Edits to a minibinder against a NifU N-terminal domain-containing protein

The target is the NIF system FeS cluster assembly NifU N-terminal domain-containing protein from Candidatus Lokiarchaeota.

Target sequence: MLTLKRLKIGVDIKLDEKKDSFDEFVDNLQKQIIEQELEDYNEYIVNLFHDPKNWGKPKEYTVEEAYKGPCGDTMQFFLTIEDGVIKDAHFITDGCGASVATGSQTTLLIKSKLVDEVKKLTPEEIDEALHGLPDDHKHCAELAVRTLRKAIEKYTTHK

Starting binder sequence: NEREKARKRFEELSKKNEEKLEKIKKKFPEGDIKENIKMLKELVKAEKKNFKEFINSDALEILSEELFEVFMEAKELEKIIKVLEEKLNQ

The predicted pose of the binder on its target:
Amino acid sequence: MLTLKRLKIGVDIKLDEKKDSFDEFVDNLQKQIIEQELEDYNEYIVNLFHDPKNWGKPKEYTVEEAYKGPCGDTMQFFLTIEDGVIKDAHFITDGCGASVATGSQTTLLIKSKLVDEVKKLTPEEIDEALHGLPDDHKHCAELAVRTLRKAIEKYTTHK
Amino acid sequence: NEREKARKRFEELSKKNEEKLEKIKKKFPEGDIKENIKMLKELVKAEKKNFKEFINSDALEILSEELFEVFMEAKELEKIIKVLEEKLNQ
């Protein structure tokens, strides 16, 4: 297992633990990194990419699909669909932190929705739910929508 | 079985990456900043390779949490490298 400690927003770390000089250096930088992220992203996005909902491959699912966007990032969805309703959604990505937040938000938006509604989901709707992605990361919402539509098409043609 | 083989291989690669991190820790901060950056970049590359190998594997469902930690560590290391590079250029 990798041993580098990841600082989580809002979590207190016991201060009386003995730390080597690298760990102390990393702790100080992580606070600065979070502060820099909050200059680029709103707090909702920063929290979501450090603690995403629905990350991973579930044991069971109806359909999965991956799409590699022009930026080189790949997003993958795993959808559980019953009676035309998305009962559960999970995701994985190899992209940036914004891609993590975007994938997670997309799974939250589509859960309990009809497949026919989800077909119509727009990148702007995802962006709005994230309270606004920076301009240079708006493409993450496009990546999510294209991946989602491929998964829905796969489901539809599989039937 | 194939999932158990994949888990063992993931653990083997993760141990190699842990050894690289420990090597970096032993030299820090006394090492040359350029050498520290080089070693961190090699670790990031190895972590991304580990992630890439298992994100597409049959073992993904049992390794998803571990792969998230590898993914996030690589992202954190990249940010650390960027800070060190900025200090080198000042």

Every structure and binding outcome below comes from computation rather than measurement.

(1) In p.Phe28Trp/p.Phe51Val, the binder's loop residue Phe28 starts against target Ser21, Phe22 and Phe25, and its helix 2 residue Phe51 against target Trp55 and Asp94. With these swaps, it ends up a weaker predicted binder. Trp28 keeps the same partners while Val51 has no stable contact, suggesting that valine is too short.

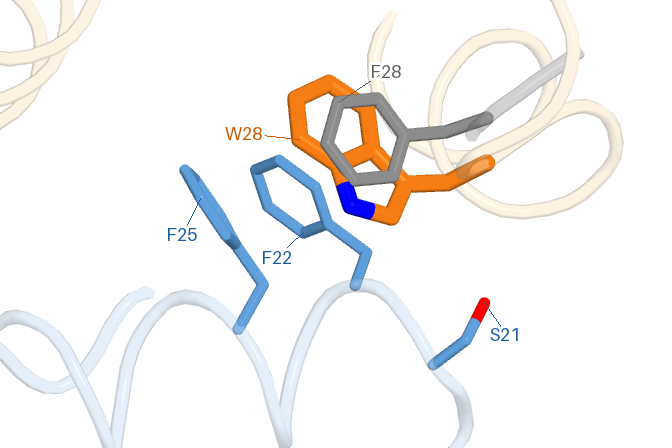
Edit p.Phe28Trp beside target Ser21, Phe22 and Phe25, with the old side chain gray, the new one orange and target residues blue. These views use one predicted model apiece and draw its polar contacts as dashes; the discussion ignores those that don't recur across predictions.

(2) Design p.Phe51Ala/p.Phe68Val shrinks two binder rings that meet target Trp55, of which Phe68, on helix 3, also touches target Pro52. The modelled binder holds the target far less firmly. Ala51 loses contact, Val68 retains only Trp55, and the binder shifts, breaking its Ser64 hydrogen bond to Trp55. The rings probably help seat it.

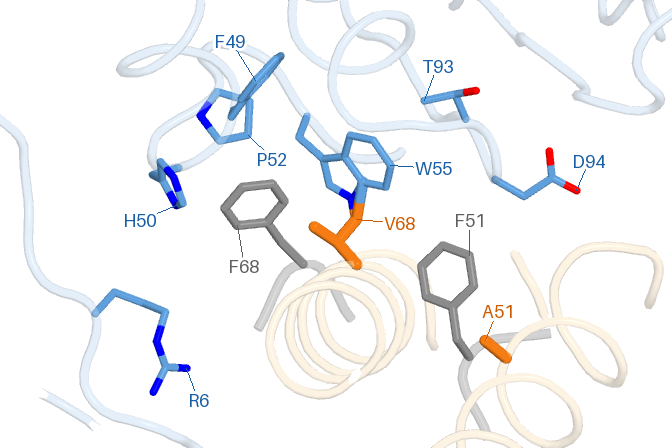
Edits p.Phe51Ala/p.Phe68Val near target Pro52, Trp55 and Asp94.

(3) Design p.Glu47Leu/p.Phe71His replaces a helix 2 glutamate grazing target Leu2 and a helix 3 ring against target Asp94, Gly95 and Val100. Predicted affinity increases, making this the running best. Leu47 makes no stable contact, while His71 keeps Asp94 and hydrogen-bonds to the Gly95 backbone. Histidine may suit this polar loop, or leucine may stabilize its own helix, but neither edit is isolated.

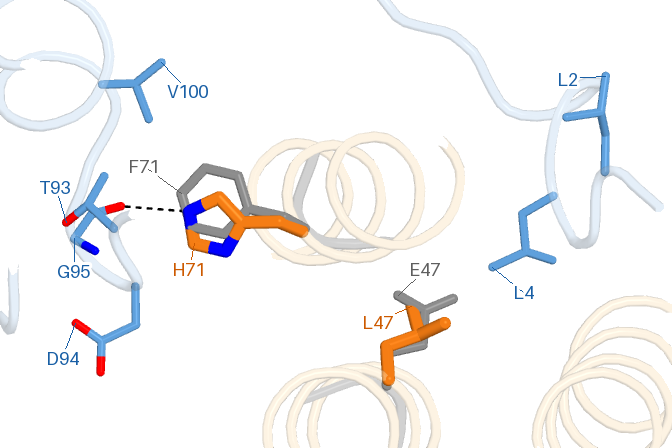
Edits p.Glu47Leu/p.Phe71His near target Leu2, Asp94, Gly95 and Val100.

(4) Design p.Arg9Glu/p.His71Met changes a noncontacting helix 1 residue and the histidine at target Asp94 and Gly95. It is expected to bind about as well as the running best, which stays. Met71 lies against target Trp55 and Val100, and binder Lys75 now bonds to Gly95. These contacts may compensate for the histidine's hydrogen bond.

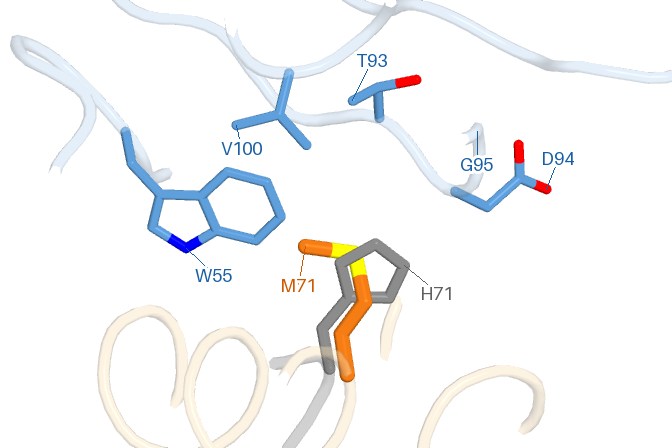
Edit p.His71Met near target Trp55, Gly95 and Val100.

(5) Design p.Leu47Glu/p.Phe51Tyr reverts the noncontacting leucine and adds a hydroxyl to the ring at target Trp55 and Asp94. Computed binding strength seems far lower than for the running best. Glu47 makes no lasting contact, while Tyr51 keeps Trp55 and trades Asp94 for a hydrogen bond to the target Thr93 backbone. The hydroxyl may displace the ring, though the reversion could contribute.

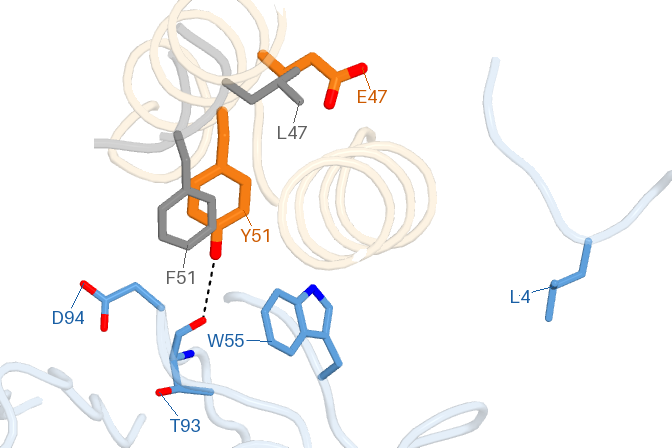
Edits p.Leu47Glu/p.Phe51Tyr near target Trp55, Thr93 and Asp94.

(6) Design p.Phe28Ser/p.Phe51Gln puts polar residues where one ring meets target Ser21, Phe22 and Phe25 and another meets target Trp55 and Asp94. The prediction marks it as a much worse binder. It cannot be placed reliably on the target, so new contacts are unknown, but losing two hydrophobic anchors is a plausible cause.

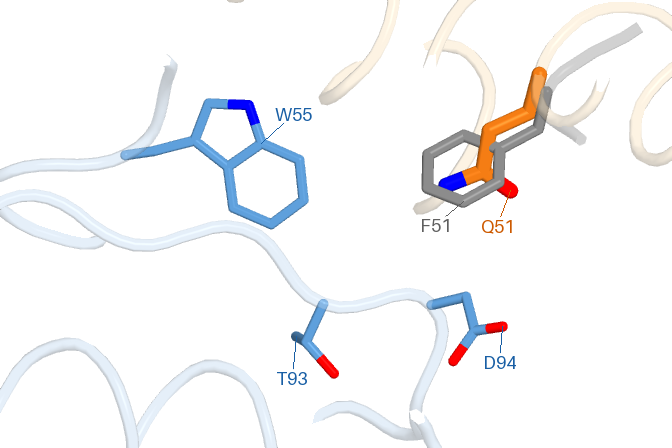
Edit p.Phe51Gln with target Trp55, Thr93 and Asp94.

(7) Design p.Phe51Tyr/p.Leu60Phe alters the ring at target Trp55 and Asp94 and enlarges a helix 3 leucine touching target Lys57 and Ile92. The result is a far weaker predicted binder. Phe60 adds target Gly56, which binder Ser64 loses, and Tyr51 retains only Trp55. Tyrosine, shared with design 5, is the likelier cause.

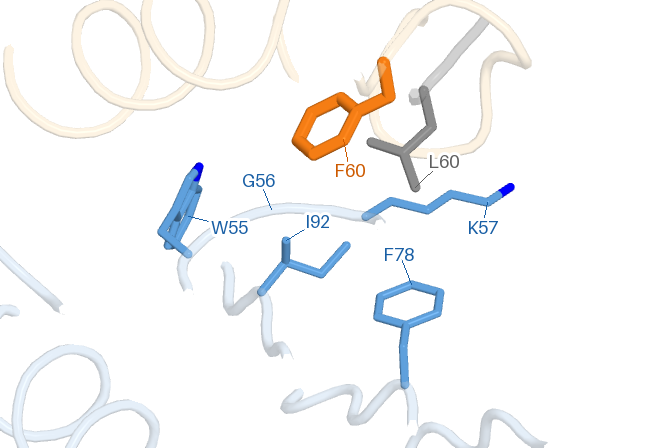
Edit p.Leu60Phe near target Gly56, Lys57 and Ile92.

(8) Design p.Ile55Thr/p.Met72Gln replaces a helix 2 residue against target Ile92 and a helix 3 residue skimming target Phe49 and His50. The modelled binder holds the target more firmly, and both edits carry forward. Thr55 only brushes target Gln76 and Ile92, whereas Gln72 hydrogen-bonds to the Phe49 backbone. An amide satisfying exposed backbone could explain the gain, although the edits are not tested separately.

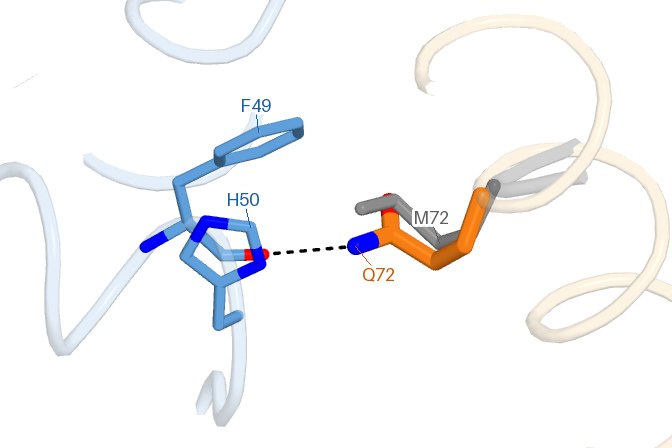
Edit p.Met72Gln beside target Phe49 and His50.

(9) In p.Lys75Leu/p.Glu76Leu, on helix 3, the old lysine lightly touches target Phe49 and Asp94 through Cys96, and the glutamate grazes target Leu4 and Val26. The variant is expected to bind more tightly and becomes the running best. Leu75 rests on target Cys96 and Leu76 on target Gln30. Together, the leucines may be easier to bury than loosely engaged charges.

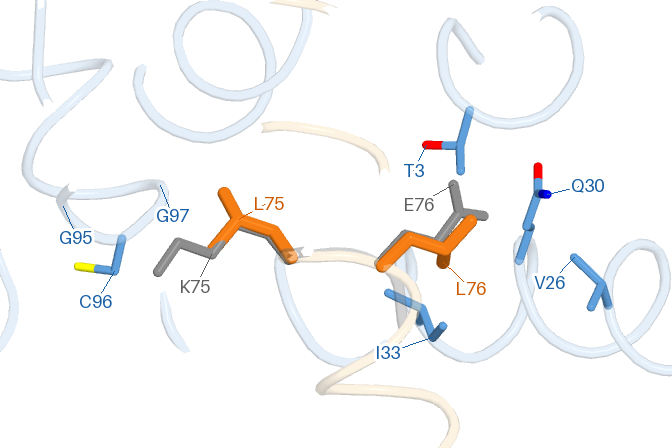
Edits p.Lys75Leu/p.Glu76Leu near target Val26, Gln30 and Cys96.

(10) Design p.Asn36Arg/p.Ile62Glu changes residues on helices 2 and 3 that lack stable target contacts. Predicted binding strength seems level with the running best, and the edits are dropped. Neither new side chain engages the target, which probably explains the tolerance for charge.

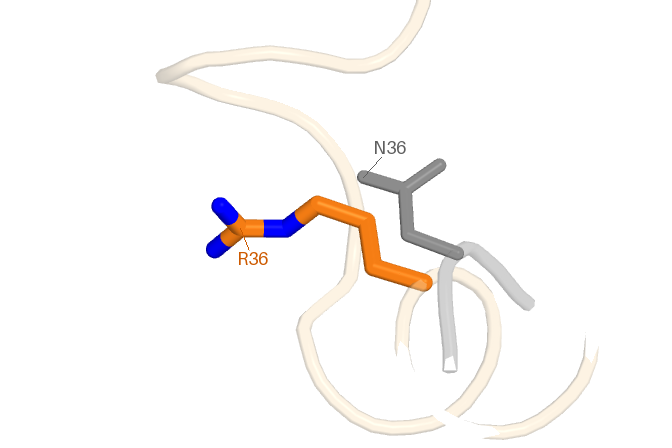
Edit p.Asn36Arg, with no target residue near enough to draw.

(11) Design p.Glu61Asp/p.Val83Ile alters two helix 3 residues, the first touching target Lys57 and Lys59 and the second target Leu29. Predicted affinity stays roughly put, so the running best stands. Asp61 keeps only Lys57, while Ile83 adds target Ile33. Both conservative edits may simply matter little.

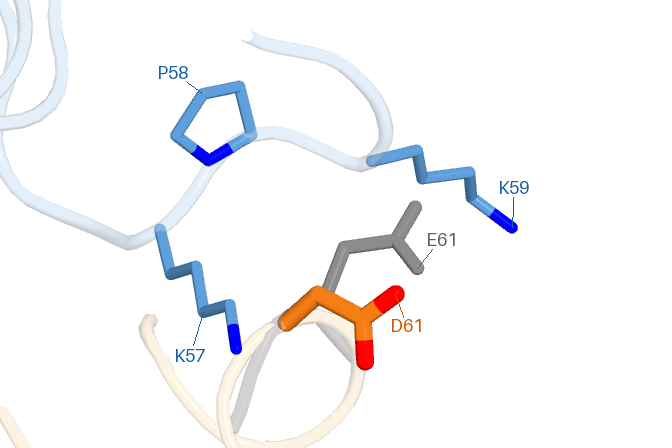
Edit p.Glu61Asp beside target Lys57, Pro58 and Lys59.

(12) In p.Ser64Asn/p.Val83Ile, the helix 3 serine touches target Gly56 and hydrogen-bonds to target Trp55 and Lys57, while the valine meets target Leu29. The change is predicted to be about neutral and is not kept. Asn64 preserves both bonds and also leans on Lys57, and Ile83 again reaches target Ile33. The added contacts bring no evident benefit.

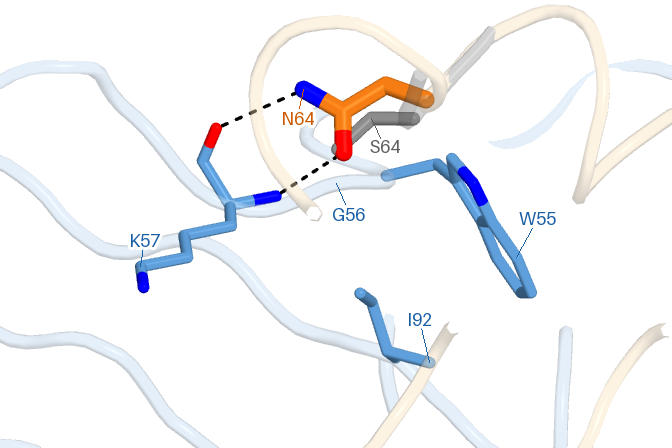
Edit p.Ser64Asn beside target Trp55, Gly56 and Lys57.

(13) Design p.His71Met/p.Gln72Arg replaces the side chains bonded to the target backbone at Gly95 and Phe49. It ends up a far weaker predicted binder. The binder shifts and both bonds vanish, leaving Met71 on target Trp55 and Val100 and Arg72 skimming target Leu4 and His50. Since design 4 tolerates methionine, the long, charged arginine or the combined loss is probably responsible.

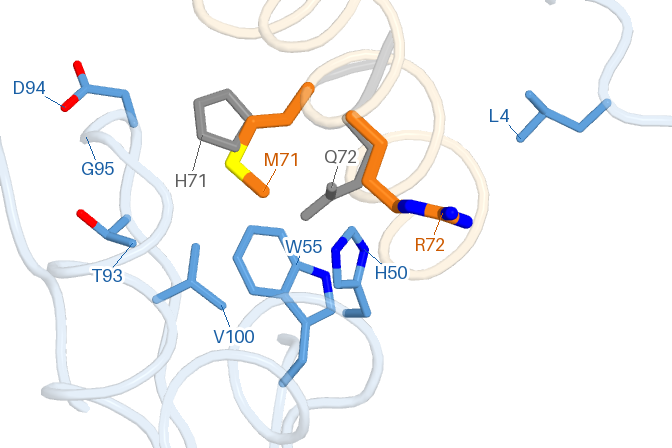
Edits p.His71Met/p.Gln72Arg near target His50, Trp55, Gly95 and Val100.

(14) Design p.Phe51His/p.Glu61Asp changes the ring now against target Trp55, Thr93 and Asp94, and the glutamate at target Lys57 and Lys59. The modelled binder holds the target less firmly. Asp61 keeps both lysines, but His51 retains only Asp94. With aspartate tolerated in design 11, the smaller, more polar ring is the likelier cause.

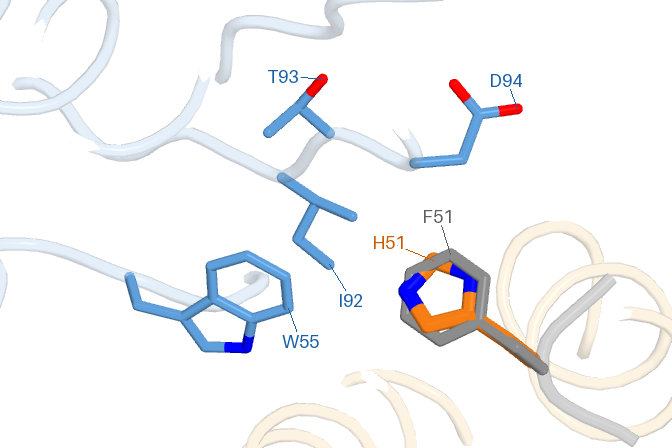
Edit p.Phe51His near target Trp55, Thr93 and Asp94.

(15) Design p.Phe28Ala/p.Phe51Ile removes the ring at target Ser21, Phe22 and Phe25 and the one at target Trp55, Thr93 and Asp94. Predicted affinity decreases. Ala28 scarcely reaches Phe22 and Ile51 only grazes Asp94, suggesting that neither fills the vacated space.

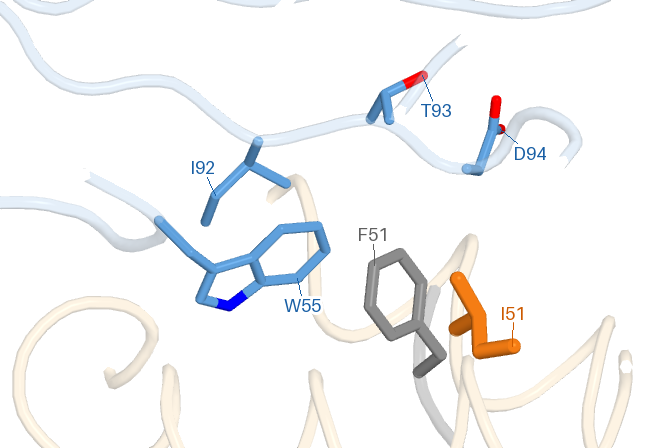
Edit p.Phe51Ile near target Trp55, Thr93 and Asp94.

The overall best is design 9, which carries p.Glu47Leu/p.Ile55Thr/p.Phe71His/p.Met72Gln/p.Lys75Leu/p.Glu76Leu. Its interface is modelled confidently, and it is predicted to bind far better than the starting binder.

Final binder sequence: NEREKARKRFEELSKKNEEKLEKIKKKFPEGDIKENIKMLKELVKALKKNFKEFTNSDALEILSEELFEVHQEALLLEKIIKVLEEKLNQ

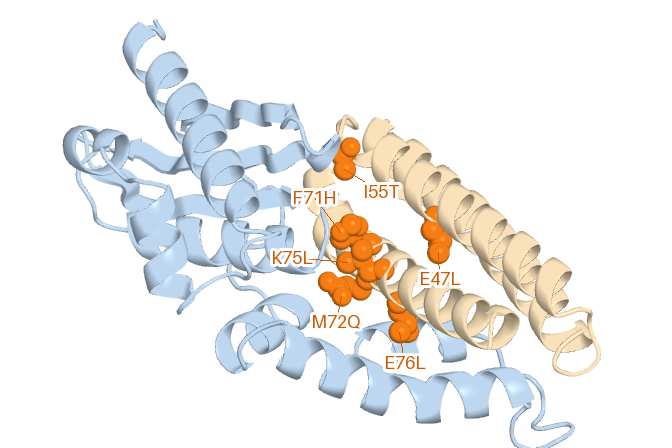
The final complex, with the target pale blue, the binder pale orange and side chains differing from the start as orange spheres.

The predictions favor phenylalanine at binder positions 51 and 68, around target Trp55. Every design replacing Phe51 fares worse, although each carries a second edit. Binder Leu21, Phe28, Leu40, Ile80, Val83 and Leu84 supply hydrophobic cover for the target helix from Phe22 to Leu29. Binder Lys25 and Lys79 form salt bridges with target Asp23 and Glu37, though neither lysine is varied.

Along binder helix 3, the predictions favor hydrogen bonds to the target backbone from serine or asparagine at 64 and glutamine at 72 (introduced with Thr55), followed by leucines at 75 and 76. Position 71 takes histidine or, in one background, methionine. They disfavor smaller or more polar residues at 51, tyrosine included, shrinking Phe28 or Phe68 along with it, and pairing Met71 with Arg72.